Tuning a minibinder against an anti-sigma factor antagonist

The surface this binder covers on the anti-sigma factor antagonist from Actinocatenispora is a largely nonpolar patch of helices and loops, rimmed by polar and charged side chains. The 70-residue minibinder lays two helices across it.

Target sequence: MSRPTFELARADRDELAVLTVSGDIDVDTAWRLREELTTALAERDAVVEMSGVDFLDSTGLGVLVAGYQQGRNSGHRLAIAAAPRRVLDILELTQLTTIFNLYPDLDEAIEALLGSASSAG

Starting binder: SKEEGILEIFDDFEAFAPIMYNVSAVLKRLAKREKDPEVKRLYEEAYEAVNMAPLEWLRRKMEEVKRAAQ

The two are predicted to dock like this:
């Protein structure tokens, strides 16, 4: 009996969109994360919490790239929280660790974005 | 500039990654259904190549941009 492995939830904190994603980000699922992430980044800073991600390929990486570009276009920041080793390996391979804002956990990402927004105020 | 270069790289990646994604989806399904282990291995190798090529392309482009900025 197969179960869905992909889950995506949004629960905003203050002025931040917080997207929690788990399972496989691949050909069948990436479009959902892409839509939610780019929609959120059109409006506000966003954090993607990735601790539950089991698999990410080039299509999933494309979603993160699309989010980054949407944020640049709308003046909002993307942070990636709790990326597991597999995700970090791909970001290191493609030399994107210096481009994306990476944090070890959700609380640190939230504090960093809220702190910067406060000082930019 | 470096930032304009990165954004152009990202535009190019987004333009071709969906094409590779559709091919990889087909290969993944073919491999899953295949009962002949040699044919299954060919599909799996093709799947890995299709997934890895955009990543290697991106790695090289990002390395070029970062090197040019030094």
């Amino acid at each position: 009996m197969s179960r869905p492995t992909f889950e995506l939830a949004r629960a905003d904190r203050d002025e931040l969109a917080v997207l929690t994603v788990s399972g496989d980000i691949d050909v069948d699922t990436a479009w959902r994360l892409r839509e939610e992430l780019t929609t959120a980044l059109a409006e506000r800073d966003a954090v993607v919490e990735m601790s539950g991600v089991d698999f990410l390929d080039s299509t999933g990486l494309g979603v993160l790239v699309a989010g980054y570009q949407q944020g640049r276009n709308s003046g909002h920041r993307l942070a990636i929280a709790a990326a597991p080793r597999r995700v970090l390996d791909i970001l290191e391979l493609t030399q994107l660790t210096t481009i994306f804002n990476l944090y070890p956990d959700l609380d640190e990402a939230i504090e960093a974005l809220l702190g910067s927004a406060s000082s930019a105020g | 500039s470096k930032e304009e270069g990165i954004l152009e790289i990202f535009d190019d990646f987004e333009a071709f990654a969906p094409i590779m994604y559709n091919v990889s989806a087909v290969l993944k399904r073919l491999a899953k259904r295949e009962k002949d282990p040699e044919v299954k291995r060919l599909y799996e190798e093709a799947y890995e190549a299709v997934n890895m090529a955009p990543l290697e392309w991106l790695r090289r482009k990002m390395e070029e941009v970062k090197r040019a900025a030094q």

Every structure and effect described here is computed, not measured. Each variant is built on the current lead, the best design so far, and replaces it only by improving on it. Mutated residues always belong to the binder, and their contact partners to the target.

Q: Phe10 rests on target Val65, Tyr68, Gln69, Leu96 and Ile99, Leu58 meets Thr94, and Glu63 grazes Gln95. What happens to affinity with p.Phe10Leu + p.Leu58Trp + p.Glu63Tyr?

A: Predicted affinity falls sharply. No reliable binding arrangement emerges, so contacts cannot show which mutation is responsible.

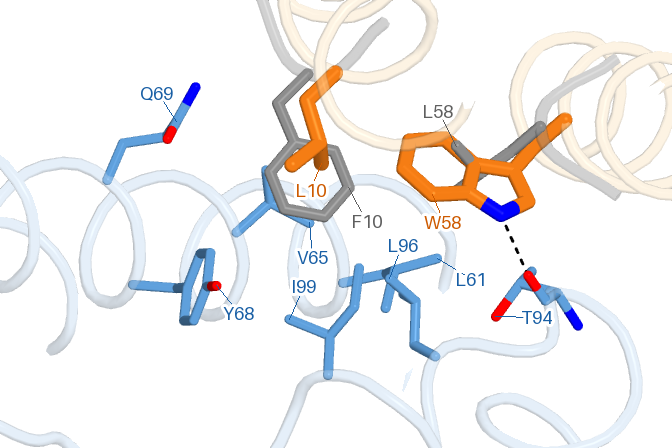
Mutations p.Phe10Leu + p.Leu58Trp near target Val65, Tyr68 and Thr94, with old side chains gray, new ones orange and target residues blue. Here and below, any dashes link polar atoms that lie close in one sampled model; only those that persist from model to model count as bonds in the text.

Q: Leu7 brushes target Tyr68, Gln69 and Arg72, while Glu14 salt-bridges Arg34 and contacts Val65 and Ala66. Does the p.Leu7Glu + p.Glu14Phe variant hold on more tightly?

A: Seemingly not; its modelled grip loosens. Glu7 pairs with target Arg72, but Phe14 keeps only Ala66. The lost contacts may outweigh the new bridge.

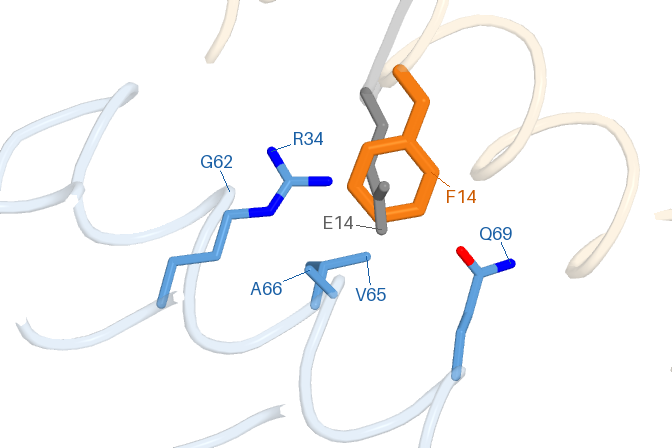
Mutation p.Glu14Phe beside target Arg34, Val65 and Ala66.

Q: Tyr21 lies on target Val27 and Thr59, hydrogen-bonding to Val27's backbone. Ala25 skims Val27, and Leu58 meets Thr94. How does p.Tyr21Leu + p.Ala25Leu + p.Leu58His compare with the current lead?

A: It probably underperforms by far, and cannot be placed confidently on the target. Burying a polar histidine is one possible cause.

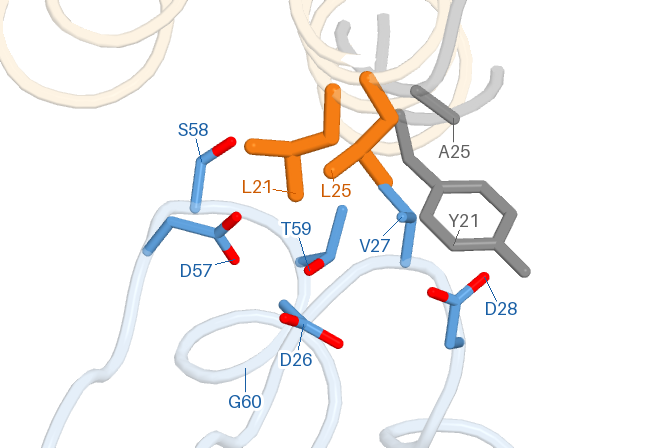
Mutations p.Tyr21Leu + p.Ala25Leu, overlaid on the earlier pose, near target Val27 and Thr59.

Q: Phe10 sits among target Val65, Tyr68, Gln69, Leu96 and Ile99. What does p.Phe10Tyr alone do to affinity?

A: Predicted affinity drops steeply, leaving no trustworthy pose. The added hydroxyl probably fits poorly in this mostly nonpolar pocket.

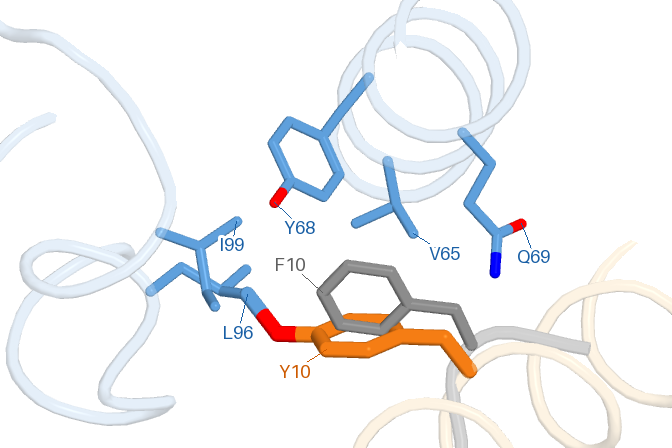
Mutation p.Phe10Tyr among target Val65, Tyr68 and Leu96.

Q: Phe10 occupies that same pocket, while Pro18 has no steady partner. Does p.Phe10Leu + p.Pro18Asp grip more tightly?

A: Seemingly yes, by prediction, and it becomes the current lead. Leu10 keeps target Val65, Tyr68 and Gln69, while binder Ile6 and Leu58 pick up target Ile99 and Leu96. Asp18 makes no steady contact, but removing proline may stabilize the first helix. Either mutation could be responsible.

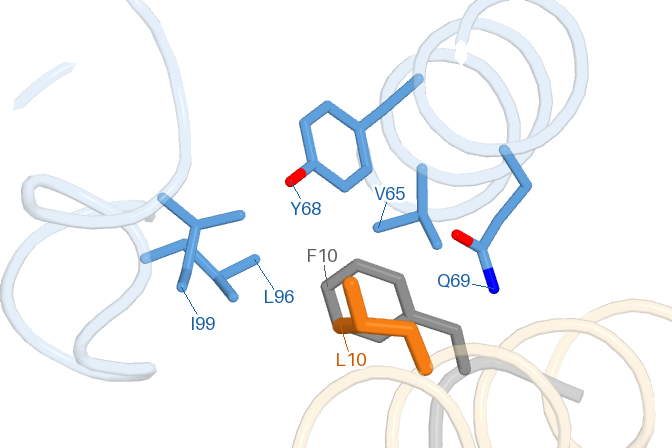
Mutation p.Phe10Leu among target Val65, Tyr68 and Gln69.

Q: Ser24, in the first helix, scarcely reaches target Val27. How does p.Ser24Met measure up?

A: It probably outperforms the current lead by a wide margin, and replaces it. Met24 lies against target Val27, Asp57 and Thr59, suggesting that its long, flexible side chain fills space serine leaves empty.

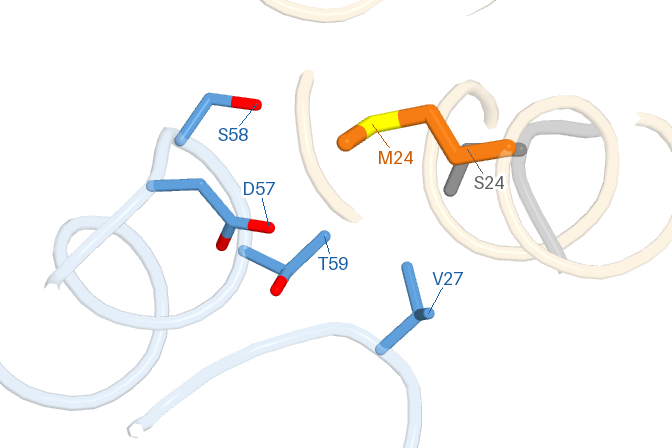
Mutation p.Ser24Met beside target Val27, Asp57 and Thr59.

Q: Asp11 hydrogen-bonds to target Gln69, and Asn51 to Ser58's side chain and backbone. What happens to affinity with p.Asp11Tyr + p.Asn51Leu?

A: Computed affinity falls sharply. Tyr11 hardly reaches Gln69, and Leu51 leans on Asp57, bonding to Ser58 only through its own backbone. Lost side-chain hydrogen bonds are the likely cost.

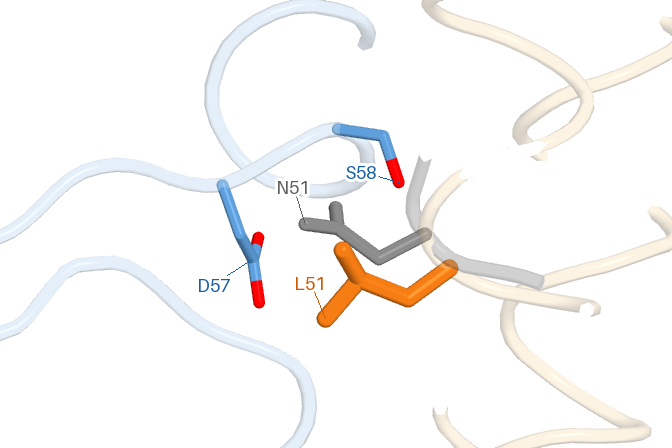
Mutation p.Asn51Leu beside target Asp57 and Ser58.

Q: Met24 covers target Val27, Asp57 and Thr59, Leu55 meets Ser58 and Thr94, and Leu58 meets Thr94 and Leu96. Does p.Met24Leu + p.Leu55Met + p.Leu58Phe hold tighter?

A: Seemingly not; its predicted grip loosens. Met55 adds target Asp57 and Ile90 and Phe58 keeps its partners, but Leu24 reaches only Val27. Shorter reach at 24 or crowding by the second helix might explain it.

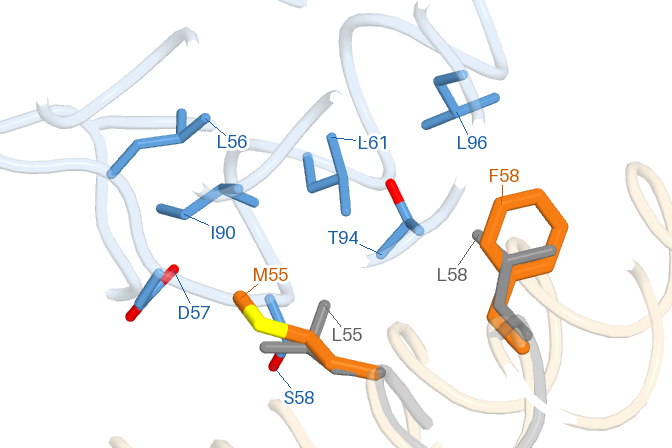
Mutations p.Leu55Met + p.Leu58Phe near target Ile90, Thr94 and Leu96.

Q: Leu10 touches target Val65, Tyr68 and Gln69, Met24 spans Val27, Asp57 and Thr59, and Pro54 grazes Ser58. How does p.Leu10Phe + p.Met24Phe + p.Pro54Glu fare?

A: It probably matches the current lead. Phe10 regains target Leu96 and Ile99, Glu54 hydrogen-bonds to Ser58, and Phe24 retains only Val27. Gains and losses may cancel.

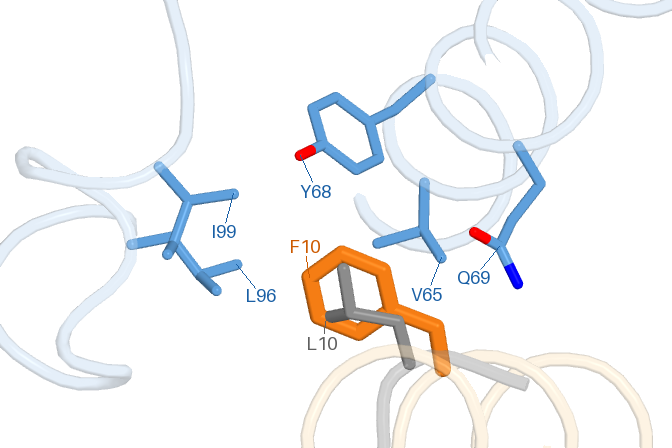
Mutation p.Leu10Phe among target Val65, Leu96 and Ile99.

Q: Arg59, in the second helix, leans on target Leu93. What does p.Arg59Gln do to affinity?

A: Predicted affinity holds steady. Gln59 keeps that contact, so the positive charge appears dispensable.

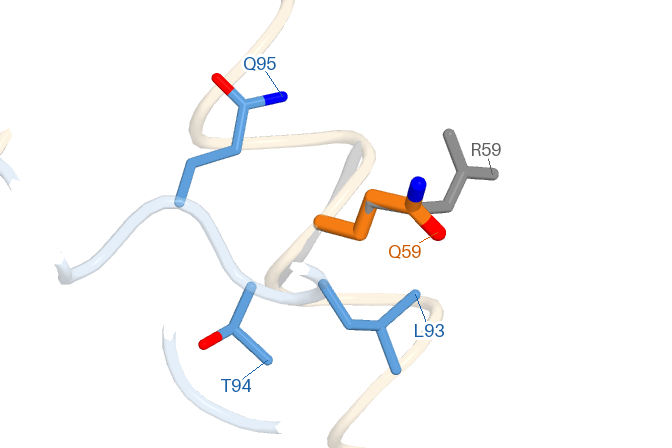
Mutation p.Arg59Gln beside target Leu93, Thr94 and Gln95.

Q: Leu55 rests on target Ser58 and Thr94, while Glu56 has no steady partner. Does p.Leu55Asn + p.Glu56Asp hold on more tightly?

A: Seemingly not; its modelled grip weakens. Asn55 keeps the same partners, so contacts do not explain it. Reduced nonpolar burial or a less stable helix may contribute.

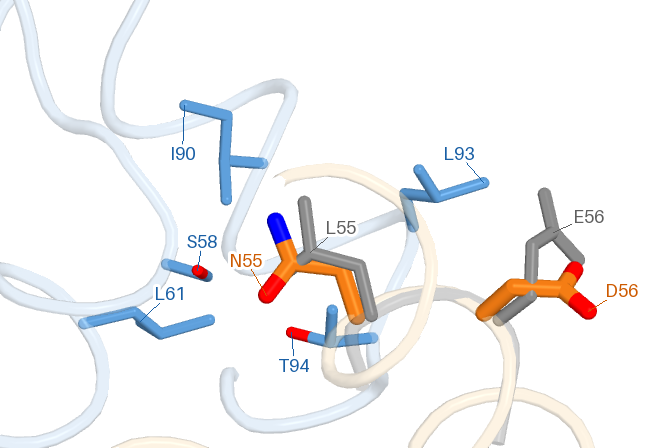
Mutations p.Leu55Asn + p.Glu56Asp with target Ser58 and Thr94.

Q: Ile6 touches target Ile99, Leu10 meets Val65, Tyr68 and Gln69, and Tyr47 hydrogen-bonds to Asp57. How does p.Ile6Arg + p.Leu10Phe + p.Tyr47Met compare?

A: It probably underperforms the current lead. Arg6 keeps Ile99 and Phe10 adds Leu96 and Ile99, but Met47 loses Asp57, and salt bridges to target Arg34 and Asp26 disappear. These polar losses plausibly dominate.

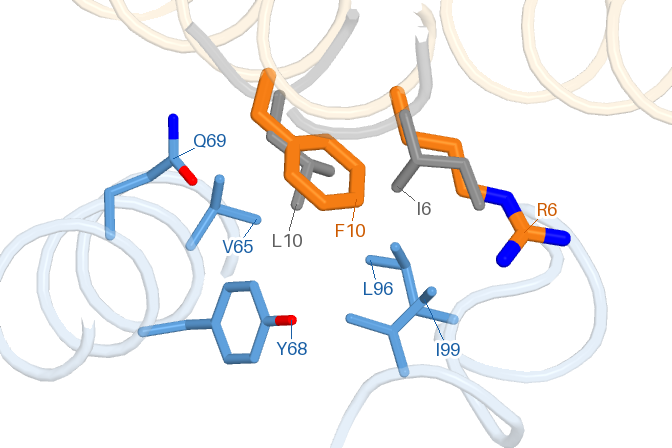
Mutations p.Ile6Arg + p.Leu10Phe near target Tyr68, Leu96 and Ile99.

Q: Leu10 contacts target Val65, Tyr68 and Gln69, while Ala25 skims Val27 and Pro54 skims Ser58. What happens to affinity with p.Leu10Trp + p.Ala25Ile + p.Pro54Leu?

A: Predicted affinity plunges. Ile25 meets Val27 and Leu54 still only skims Ser58. Trp10 shifts onto target Leu61, Gly62, Val65 and Leu96, while binder Phe13 loses its hold there, suggesting that the bulky ring displaces its neighbour.

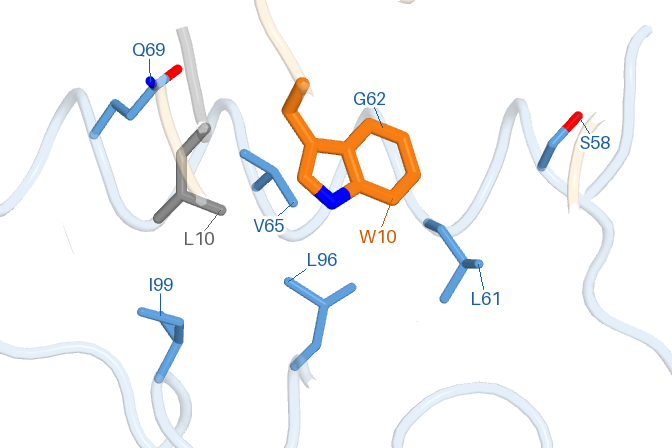
Mutation p.Leu10Trp against target Leu61, Gly62 and Val65.

Q: Phe13 covers target Leu61, Gly62 and Val65, and Lys28 salt-bridges Asp26 and Asp28. Does p.Phe13Ser + p.Lys28His grip more tightly?

A: Seemingly not; its computed grip loosens greatly. Ser13 has no steady contact, and His28 trades the bridges for contact with Val27 and a hydrogen bond to Asp28. Losing either the ring or the charge could be costly.

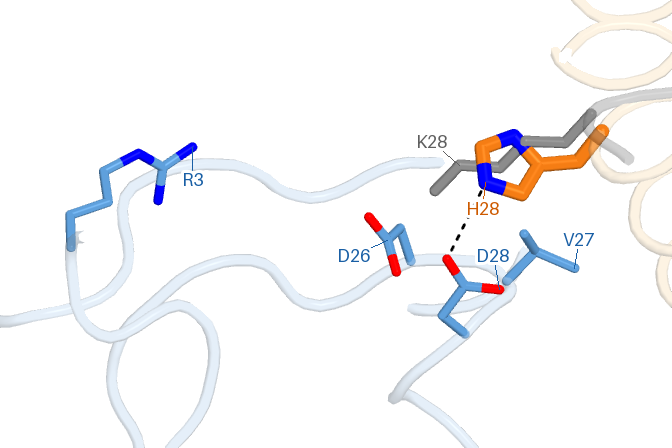
Mutation p.Lys28His beside target Asp26, Val27 and Asp28.

Q: Leu7 leans on target Arg72 and bonds through its backbone to Gln69. How does p.Leu7Ser measure up?

A: It probably matches the current lead. Ser7 adds hydrogen bonds to Gln69 and Arg72, which may merely offset the lost packing.

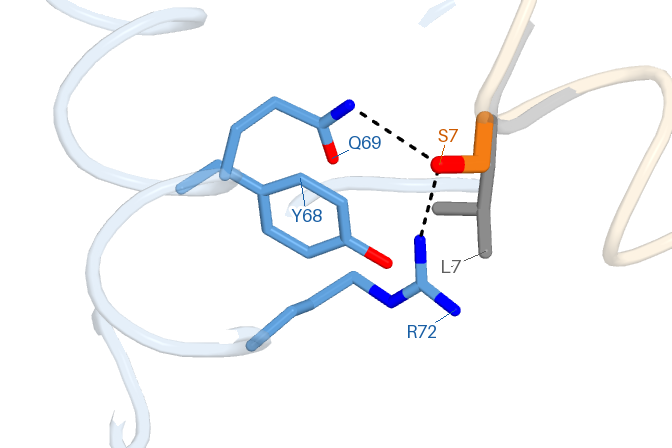
Mutation p.Leu7Ser near target Tyr68, Gln69 and Arg72.

Q: Leu7 contacts target Gln69 and Arg72, Glu14 pairs with Arg34 and touches Ala66, and Arg59 meets Leu93. What does p.Leu7Arg + p.Glu14Met + p.Arg59Tyr do to affinity?

A: Expected affinity holds steady. Arg7 bonds to target Asn73 but nears the like-charged Arg72. Met14 covers Val65, Ala66 and Gln69, and Tyr59 meets Gln95. Binder Asp18 takes over the Arg34 bridge, perhaps compensating for Glu14.

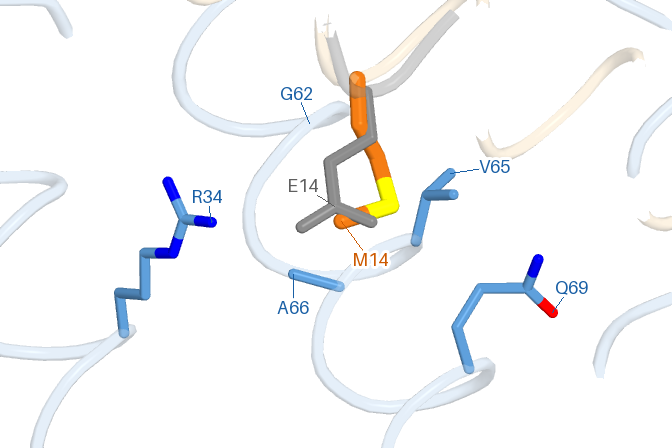
Mutation p.Glu14Met beside target Arg34, Val65 and Ala66.

Q: Leu7 contacts target Gln69 and Arg72, Tyr21 engages Val27 and Thr59, and Glu63 grazes Gln95. Does p.Leu7Ala + p.Tyr21Ala + p.Glu63Ile hold tighter?

A: Seemingly yes, by prediction, and it becomes the current lead. Ala7 keeps the backbone bond to Gln69, Ala21 retains only Thr59, and Ile63 settles against Gln95. The new packing or alanine's preference for helices may help, though no mutation is tested alone.

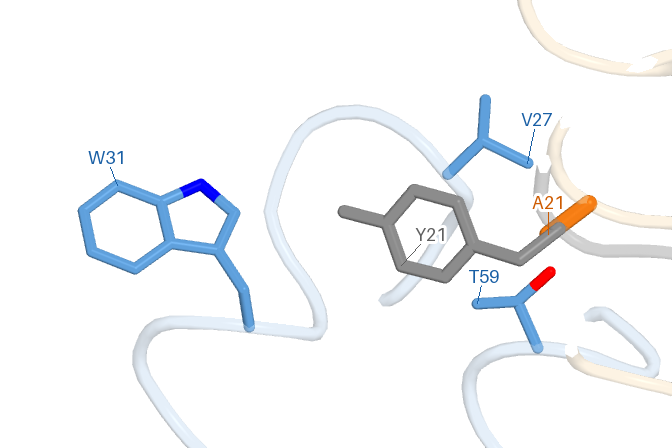
Mutation p.Tyr21Ala near target Val27, Trp31 and Thr59.

The best design overall carries p.Leu7Ala + p.Phe10Leu + p.Pro18Asp + p.Tyr21Ala + p.Ser24Met + p.Glu63Ile. It is predicted to far outperform the start, with a confidently modelled interface.

Final binder: SKEEGIAEILDDFEAFADIMANVMAVLKRLAKREKDPEVKRLYEEAYEAVNMAPLEWLRRKMIEVKRAAQ

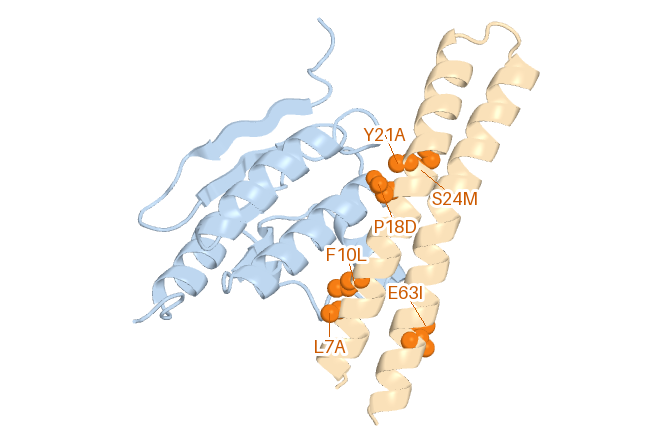
The final complex, with target pale blue, binder pale orange and side chains changed from the start as orange spheres.

The predictions favor a nonpolar centre of carefully sized side chains. On the binder's first helix, that means Leu10 and Phe13 around target Val65, Ile6 on target Ile99, and flexible Met24 against target Val27 and Asp57. On the second, Leu55, Leu58, Met62 and Ile63 cover the target stretch from Thr94 to Ile99.

Around that centre, they favor matched polar partners: binder Lys28 for target Asp26 and Asp28, an acid for target Arg34, and hydrogen bonds from binder Asp11, Tyr47 and Asn51 to target Gln69, Asp57 and Ser58, respectively. Binder positions 7 and 59 tolerate variety, and alanine suffices at 21. The predictions disfavor tyrosine at 10. On the less certain evidence of combined mutations, they also disfavor tryptophan there, replacing Leu58, small polar residues at 13 or 55, and removing the rim's polar contacts without a substitute.